# Minibinder variants against a Pseudomonadales DNA-binding response regulator

The binder covers a surface of this DNA-binding response regulator made of two largely hydrophobic β-strands, the loops around them and a few side chains from nearby helices. In the starting design, the binder's first strand lies between the two target strands and pairs with both, while its second strand runs along the other side of one of them. All structures and binding outcomes here are computed predictions, not experimental measurements.

Target sequence: MFFRHFLGEHSQVQLCVAAFGGKCQRTDLWLLDAGQCEPQALAEFIEQHDDGAPFALVNITPAQAEWLVDRHPTIRGVFYSQATREQLLSGIMALIEGGDWLPRALMERMLAELRRARQQAESKTELTLREREILSLAGKGLSNAEIAAQLCLSPHTIKSHIHNLLRKLGASNRAEAAFLLRDRLDWSESCRA

Starting design, 63 residues: GPAKITLVVNKEAVLREALKHDFKTKKQLENWLKEMAGGLKNVSMDPDDLDSLWADYQAKKAQ

Structure prediction before any mutation:
């Protein structure tokens, strides 16, 4: 019976209409009609109601959506003005269930940003090949001048590389870095036959 | 119970649209808002916001 199932789906949702600046009670989902609002007013509302409930923007332009989503991770839904009633209902149900409902281009942009941030964090903690060479020689007891001579680099360049690798390892000095180096290089040395 | 969703609207923009219609009662205004809110069957409005909108509507119509 289509009517019974249809009516049941509608009974799962209660919609309350409120105005910006009015008193708002606790809600499971905020839908912000952006059609005639400045982005700053939307941002202020979101900041004032940061109480755990997700936000969705309706009737918003792509540029405004990108600006707001970049600044407010609690925005989990975006519906452009051409969204159909069925798309809006399906999206609302997905948001209530804890999902996201974002246009493809916006979702792809957010995913790309996440991948870039993860790669940047990994690169900050991984030693470069040059840093591994320098730390290995330092662990053998070579001075900065000796390392510089062996690698055909200036002592100043060696000092800079050591500073960077200490930061990456979270080591406060050369002896600590050498200790940490043994843990990272033991596997490769043990694999030498 | 059912999930509660709050649609937040610009009151001045809604008032401008409402003034294009001849509402005789607050209930007629409320029913129009429910229709404009996407046609979900279980639509309600914050009574304070509805009262404020109705008062502004009546004041503007009297002009």
């Amino acid at each position: 019976m289509f009517f019974r199932h249809f009516l049941g789906e509608h009974s799962q949702v209660q919609l309350c209409v409120a105005a910006f600046g009015g008193k708002c009670q606790r809600t499971d989902l905020w839908l912000l009609d952006a059609g005639q609002c400045e982005p700053q007013a939307l941002a202020e509302f979101i900041e004032q109601h940061d109480d755990g409930a997700p936000f969705a923007l309706v009737n918003i332009t792509p540029a405004q959506a990108e600006w707001l989503v970049d600044r407010h991770p609690t925005i989990r839904g975006v519906f452009y003005s051409q969204a159909t009633r069925e798309q809006l209902l399906s999206g609302i149900m997905a948001l209530i269930e804890g999902g996201d409902w974002l246009p493809r281009a916006l979702m792809e942009r957010m995913l790309a940003e996440l991948r870039r941030a993860r790669q940047q964090a990994e690169s900050k903690t991984e030693l470069t090949l040059r840093e591994r060479e320098i730390l290995s020689l330092a662990g053998k007891g070579l001075s900065n001048a000796e390392i510089a001579a062996q690698l055909c680099l200036s002592p100043h360049t060696i000092k800079s590389h050591i500073h960077n690798l200490l930061r990456k390892l979270g080591a406060s000095n050369r002896a600590e870095a050498a200790f940490l180096l043994r843990d990272r290089l033991d596997w490769s040395e043990s694999c030498r036959a | 119970g059912p999930a509660k969703i709050t649609l937040v609207v610009n009151k001045e923009a809604v008032l401008r649209e409402a003034l294009k219609h001849d509402f005789k009662t607050k209930k007629q205004l409320e029913n129009w808002l429910k229709e404009m809110a996407g046609g979900l069957k279980n639509v309600s409005m914050d009574p304070d916001d509805l009262d404020s909108l109705w008062a502004d509507y009546q004041a503007k119509k009297a002009q």

Each trial mutates the working design, meaning the best design so far, and is compared with it. Mutations always refer to the binder.

## 1. R16F

Introduced into the binder, R16F leaves the predicted affinity about the same. Binder Arg16, in the first helix, hydrogen-bonds to target Gln36, whereas phenylalanine finds no lasting contact. That bond appears to contribute little. The starting sequence remains the working design.

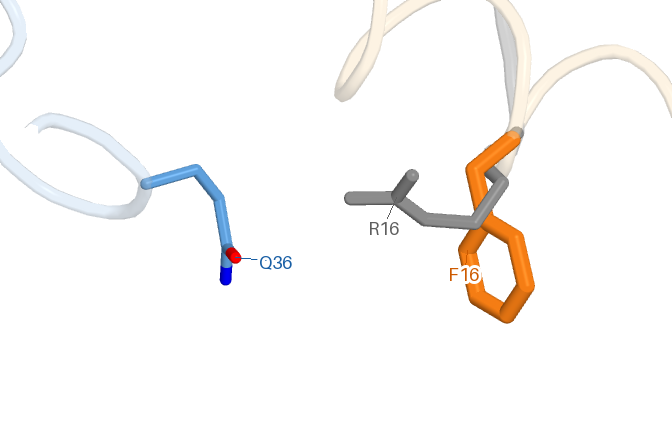
R16F beside target Gln36, with the old side chain in gray, the new one in orange and the target in blue. Here and below, any dashes link polar atoms that lie close in one sampled model; the text follows the consensus of the predictions, so the two can differ.

## 2. R16K and D46P

Binding-wise, the R16K and D46P variant is predicted to be essentially unchanged. Binder Lys16 loses the hydrogen bond to target Gln36. In the loop after the binder's second strand, Asp46 only grazes target Val17 and Lys23, while proline rests against target Cys16 and Ala18. The effects may be small or may cancel, and neither mutation is kept.

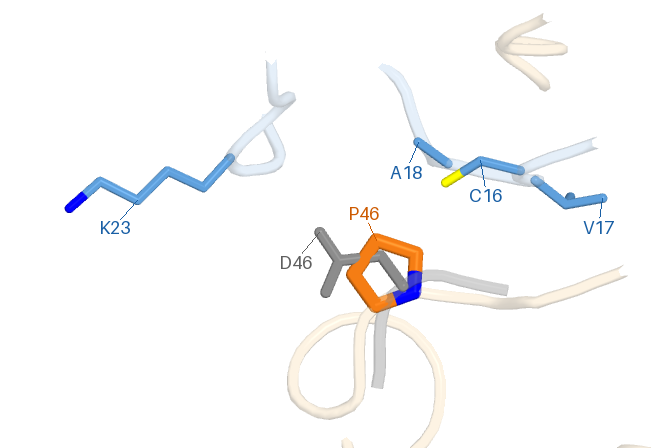
D46P with target Cys16, Val17, Ala18 and Lys23.

## 3. N10S

With N10S, the modelled complex stays about as stable as before. Binder Asn10, just past the first strand, hydrogen-bonds to the backbone of target Gln36. The shorter serine loses this bond and merely brushes target Phe20 and Cys37, so this polar link also seems dispensable. Asn10 stays in the binder.

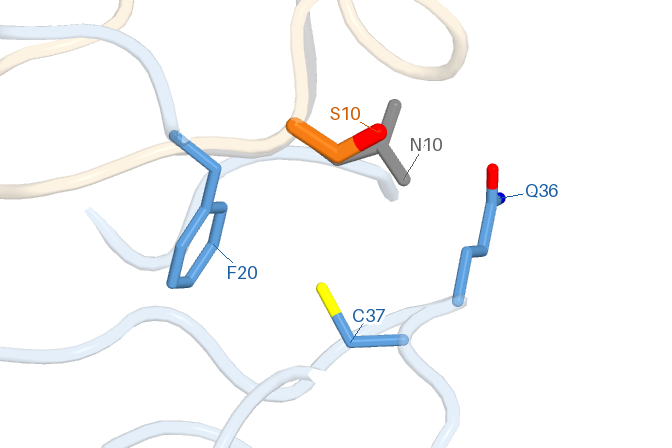
N10S with target Phe20, Gln36 and Cys37.

## 4. L7F

In simulations of the complex, the L7F variant is predicted to bind about as favorably as the working design. Binder Leu7, in the first strand, lies against target Leu31 and pairs through its backbone with target Cys16 and Ala18. Phenylalanine preserves all this and also reaches target Phe3 and Asp33. The ring fits without evident benefit and is not adopted.

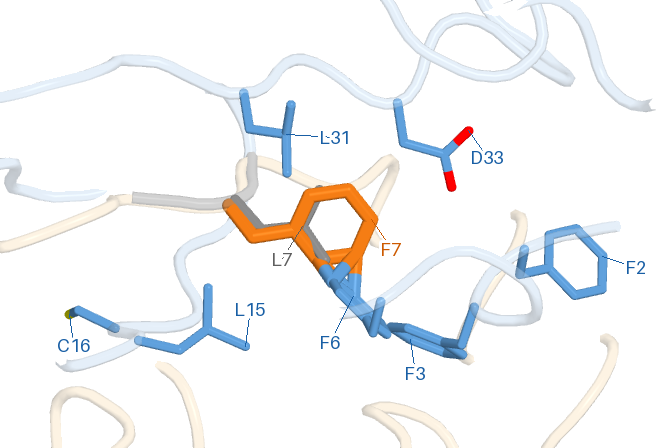
L7F among target Phe3, Cys16, Leu31 and Asp33.

## 5. K4Y and A37L

Introduced together, K4Y and A37L give a predicted affinity that is conserved. In the binder's first strand, Lys4 hydrogen-bonds to target Gln25 and Thr27. Tyrosine trades these bonds for packing against target Gln14 and Arg26, while backbone pairing with target Asp28 and Leu29 persists.

In the binder's second helix, Leu37 settles against target Val17, which alanine only skims. Nearby contacts shift too, with binder Leu40 leaving target Leu15. The preserved strand pairing may explain the tolerance. Neither mutation is carried forward.

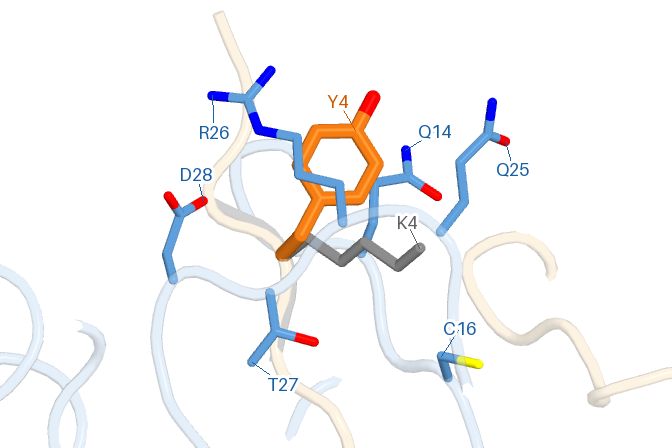
K4Y with target Gln14, Gln25, Arg26, Thr27 and Asp28.

## 6. I5F

In terms of predicted binding, the I5F variant is impaired. Binder Ile5 points from the first strand into a hydrophobic pocket formed by target Val13, Leu15, Leu29, Leu31, Ile92 and Ile96. Phenylalanine keeps these neighbors and reaches target Phe6 and Leu7 as well.

However, binder Pro2, Val8 and Leu40 lose contact with target Val13, Ala19 and Leu15, respectively. The ring is probably too bulky to fit without disturbing the surrounding interface. The working design keeps Ile5.

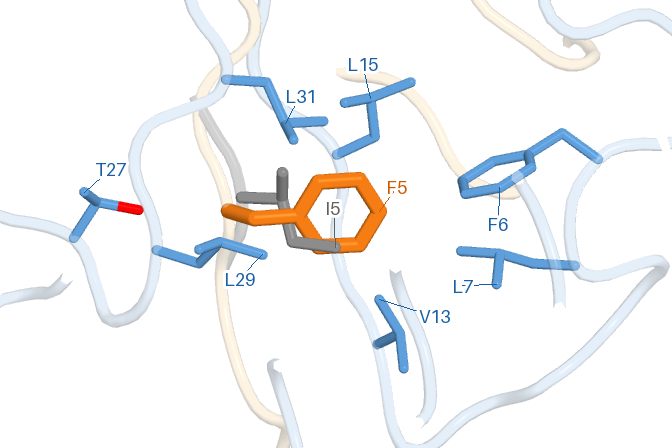
I5F among target Phe6, Leu7, Val13, Leu15, Leu29 and Leu31.

## 7. P2T and M45W

With P2T and M45W, the complex is expected to hold much as before. Near the binder's N-terminus, threonine retains proline's contacts with target Gln12 and Val13 and adds Gln14. In the second strand, binder Trp45 leans on target Val17, as methionine does. Both replacements seem to do the job of the originals, and neither is kept.

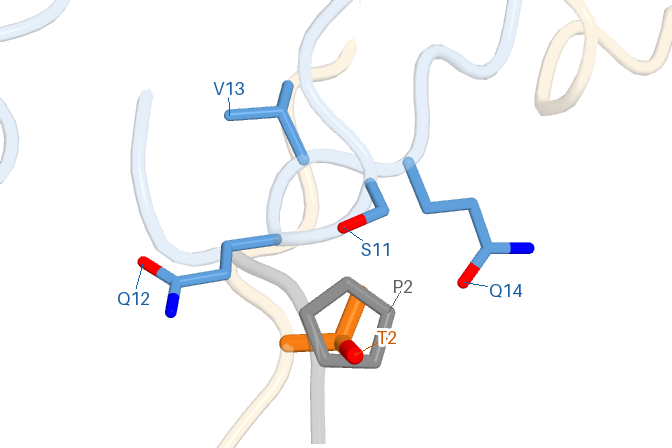
P2T with target Ser11, Gln12, Val13 and Gln14.

## 8. A3D and I5V

Modelled with the target, the A3D and I5V variant binds about as well as the working design. Binder Asp3 maintains alanine's strand pairing and its contact with target Ile96, but brings a negative charge close to target Asp28. Binder Val5 occupies the same pocket as isoleucine without reaching target Ile92. At least in this combination, the pocket appears to accept a slightly smaller branched residue. The working design is unchanged.

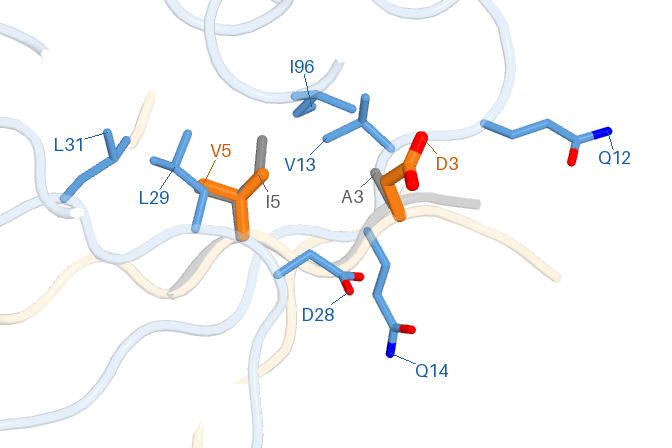
I5V and A3D with target Val13, Asp28, Leu29, Leu31 and Ile96.

## 9. A3L and S44Q

Placed in the binder, A3L and S44Q give much the same computed affinity. Binder Leu3 adds contact with target Asp28, and Gln44 in the second strand adds contact with target Gln14. Both positions retain their backbone hydrogen bonds, which may matter more than the added surface. Neither mutation is adopted.

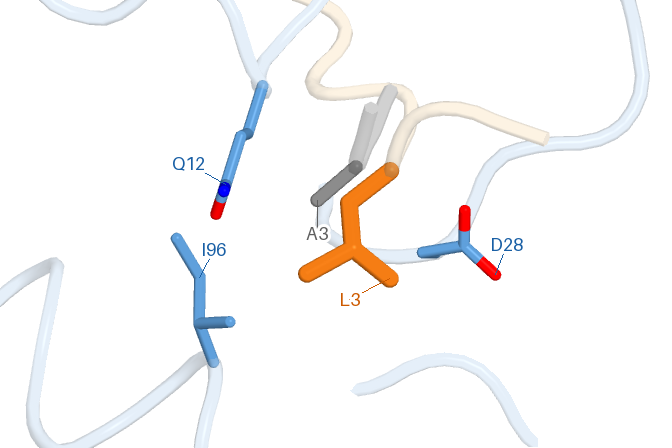
A3L with target Gln12, Asp28 and Ile96.

## 10. V9N

Binding-wise, the V9N variant is predicted to be impaired. Binder Val9 ends the first strand, pairing with the backbone of target Ala18 and Phe20. Asparagine makes the same bonds, so the contacts do not explain the loss. Possibly a polar amide is costly in these nonpolar surroundings, or asparagine supports a strand less well than valine does. The binder keeps Val9.

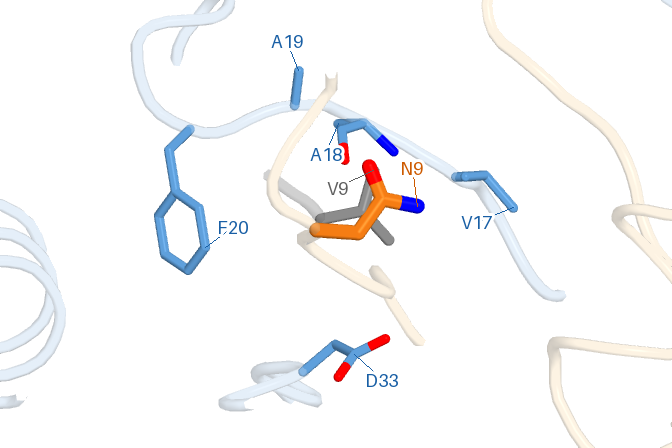
V9N with target Val17, Ala18, Ala19, Phe20 and Asp33.

## 11. L7A

After L7A, the predicted complex remains about as strong as before. Alanine gives up leucine's contact with target Leu31 but still pairs with target Cys16 and Ala18. Since alanine, leucine and phenylalanine fare alike, binder position 7 probably contributes mainly through its backbone. The mutation is not kept.

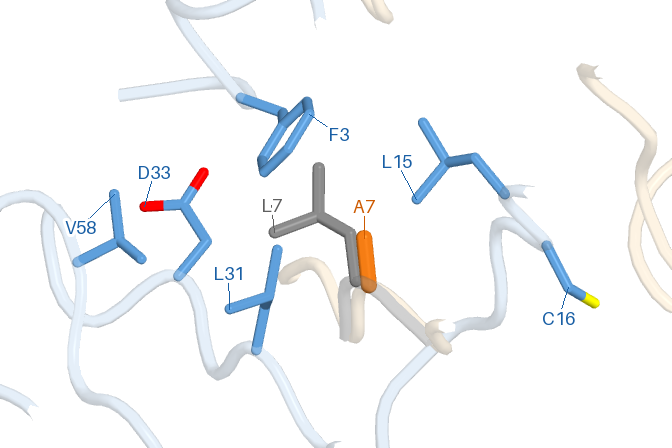
L7A with target Phe3, Leu15, Cys16 and Leu31.

## 12. V9L

In simulations, the V9L variant is expected to bind about as favorably as the working design. Leucine preserves the backbone bonds to target Ala18 and Phe20 and adds packing against target Val17 and Asp33. Taken with V9N, this suggests that binder position 9 prefers a hydrophobic residue but allows some variation in size. Valine stays.

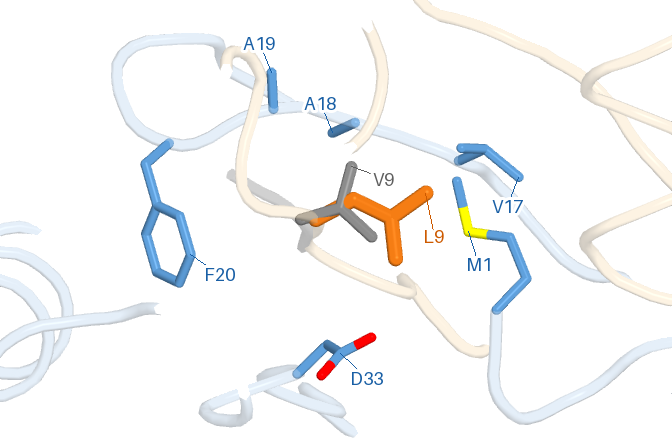
V9L with target Val17, Ala18, Phe20 and Asp33.

## 13. L33I and D46A

Introduced into the binder, L33I and D46A give a predicted affinity that is greatly improved. In the binder's second helix, Leu33 has no stable target contact, and isoleucine only grazes target Val17. The change at binder position 46 is clearer: where aspartate hardly meets the target, alanine forms a backbone hydrogen bond with target Val17 and nestles against Ala18, extending the second strand's pairing.

Elsewhere, binder Val9 and Met36 gain contacts with target Val17 and Arg4, respectively, and binder Gly38 bonds to the backbone of target Gly8. Binder Leu40 loses its contact with target Leu15.

Removing a charge may let the loop approach this nonpolar strand. Proline in trial 2 also removes the charge, but lacks the backbone NH that alanine can offer. Still, neither mutation is tested alone, so the gain belongs to the pair. Both enter the working design.

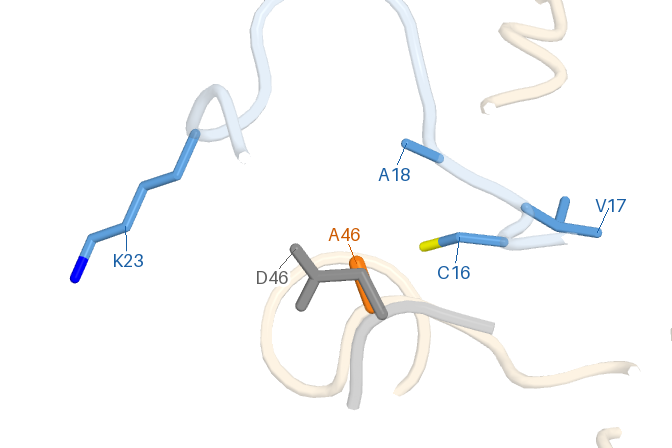
D46A with target Cys16, Val17, Ala18 and Lys23.

## 14. D49F

As for predicted binding, the D49F variant is improved. Binder Asp49, in the third helix, touches target Ala19 and hydrogen-bonds to its backbone. Phenylalanine gives up that bond and spreads across target Val17, Ala18 and Ala19. Next door, binder Asp48 exchanges its salt bridge with target Lys23 for packing and a hydrogen bond to that residue's backbone.

Covering this hydrophobic patch with a ring probably outweighs the polar interactions lost. D49F joins L33I and D46A in the working design.

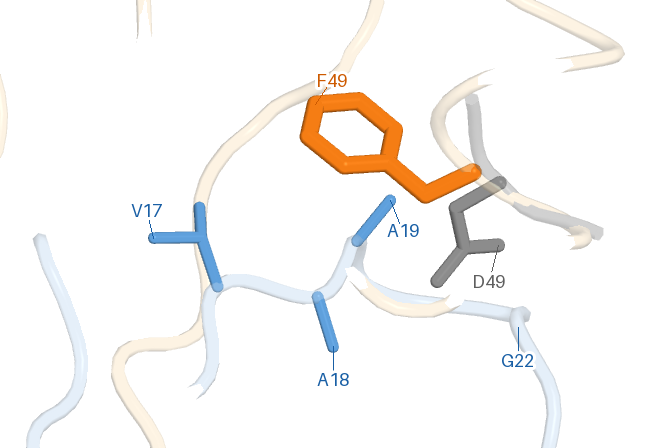
D49F with target Val17, Ala18, Ala19 and Gly22.

## 15. S44M

Owing to S44M, the modelled complex weakens. Like serine, binder Met44 pairs with the backbone of target Leu15 and Val17, and its side chain adds contacts with target Gln14 and Cys16. Meanwhile binder Pro2 loses target Gln14 and binder Val9 loses target Val17, although other contacts form.

The cause is unclear. Size alone is a doubtful explanation, since glutamine is tolerated here in trial 9, albeit alongside A3L and in an earlier working design. The binder keeps Ser44.

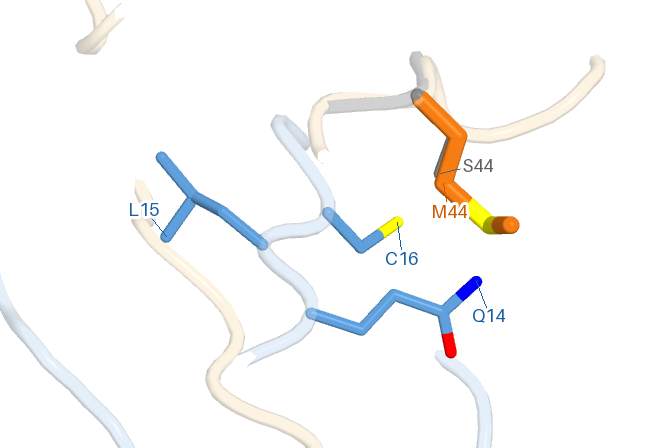
S44M with target Gln14, Leu15 and Cys16.

## 16. N42F

In the modelled complex, the N42F variant is predicted to bind less favorably than the working design. Binder Asn42, in the loop leading into the second strand, makes a backbone bond with target Leu15. Phenylalanine keeps it and touches target Ser11, while binder Val9 loses contact with target Val17. A large ring may be poorly buried beside this polar target loop, or asparagine may better suit the shape of the binder's loop. The mutation is dropped.

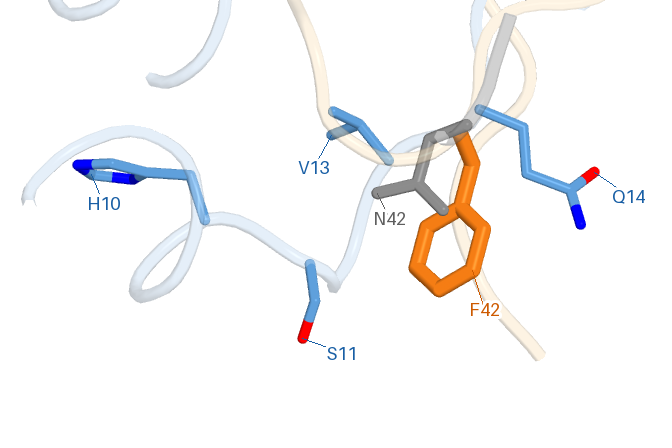
N42F with target His10, Ser11, Val13 and Gln14.

## 17. V8I

Built into the binder, V8I gives a computed affinity that is conserved. Binder Val8, in the first strand, sits among target Ala19, Phe20, Trp30, Leu32 and Phe45. Isoleucine touches target Ala18 in place of Ala19 and keeps the rest, along with backbone bonds to target Leu31 and Asp33. Either β-branched residue seems to suit this aromatic-rich pocket, and valine is retained.

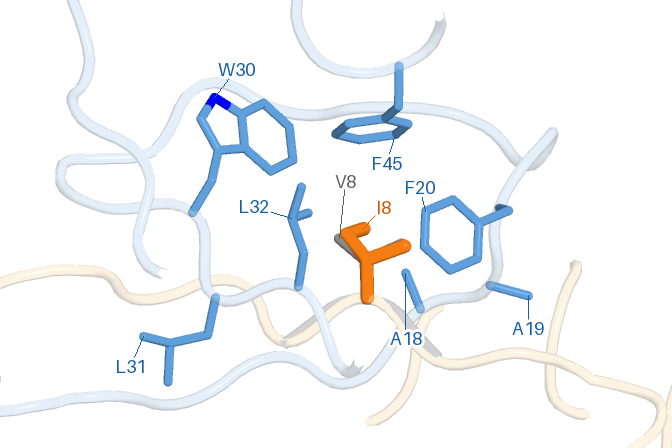
V8I among target Ala18, Ala19, Phe20, Trp30, Leu32 and Phe45.

## 18. V43W

Binding-wise, the V43W variant is predicted to be about the same. In the second strand, binder Val43 contacts target Leu15, whereas tryptophan lies against target Val17. Binder Leu40 gains contacts with target Leu7 and Leu15, which may compensate. Binder Val9 again loses target Val17, so that loss alone is unlikely to explain trials 15 and 16. V43W is not kept.

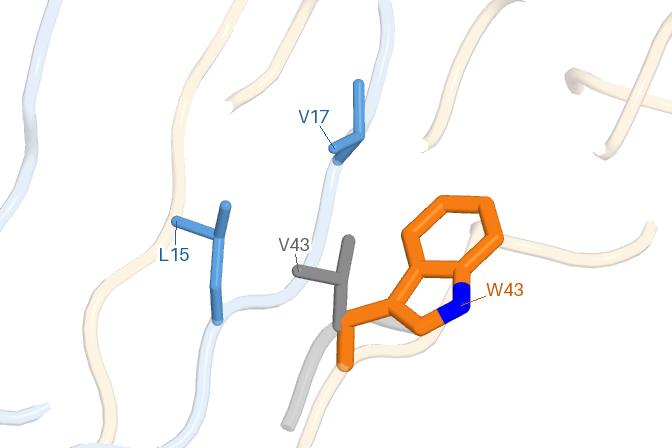
V43W with target Leu15 and Val17.

## The final design

The best design overall is the one from trial 14. It carries L33I, D46A and D49F, and its predicted binding is far better than that of the starting design.

Final sequence: GPAKITLVVNKEAVLREALKHDFKTKKQLENWIKEMAGGLKNVSMAPDFLDSLWADYQAKKAQ

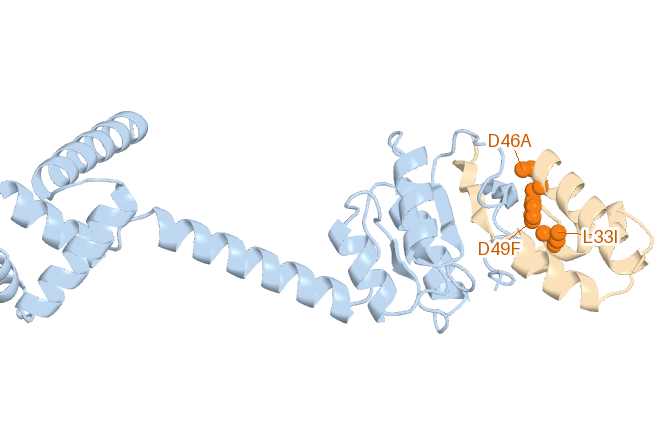
The whole final complex, with the target in pale blue, the binder in pale orange and the side chains that differ from the start as orange spheres.

## What this target wants from a binder

The predictions favor a binder built around backbone pairing. Binder residues 3 to 9 run between the target's two strands, and residues 42 to 46 follow target Leu15 to Val17. Branched aliphatic side chains, isoleucine or valine, suit the pockets at binder positions 5 and 8, and valine or leucine suits position 9. Binder position 7 accepts nonpolar residues of very different sizes, and the hydrogen bonds to target Gln36 appear individually dispensable.

The predicted gains center on the nonpolar target stretch from Val17 to Ala19. There the models favor alanine at binder position 46, tested together with Ile33, and phenylalanine at position 49, each in place of aspartate. They disfavor phenylalanine at binder positions 5 and 42, asparagine at 9 and methionine at 44, so the small polar Asn42 and Ser44 are worth keeping. Extra bulk often adds contacts without improving predicted binding, and it appears most useful where it covers hydrophobic target surface and leaves the strand pairing undisturbed.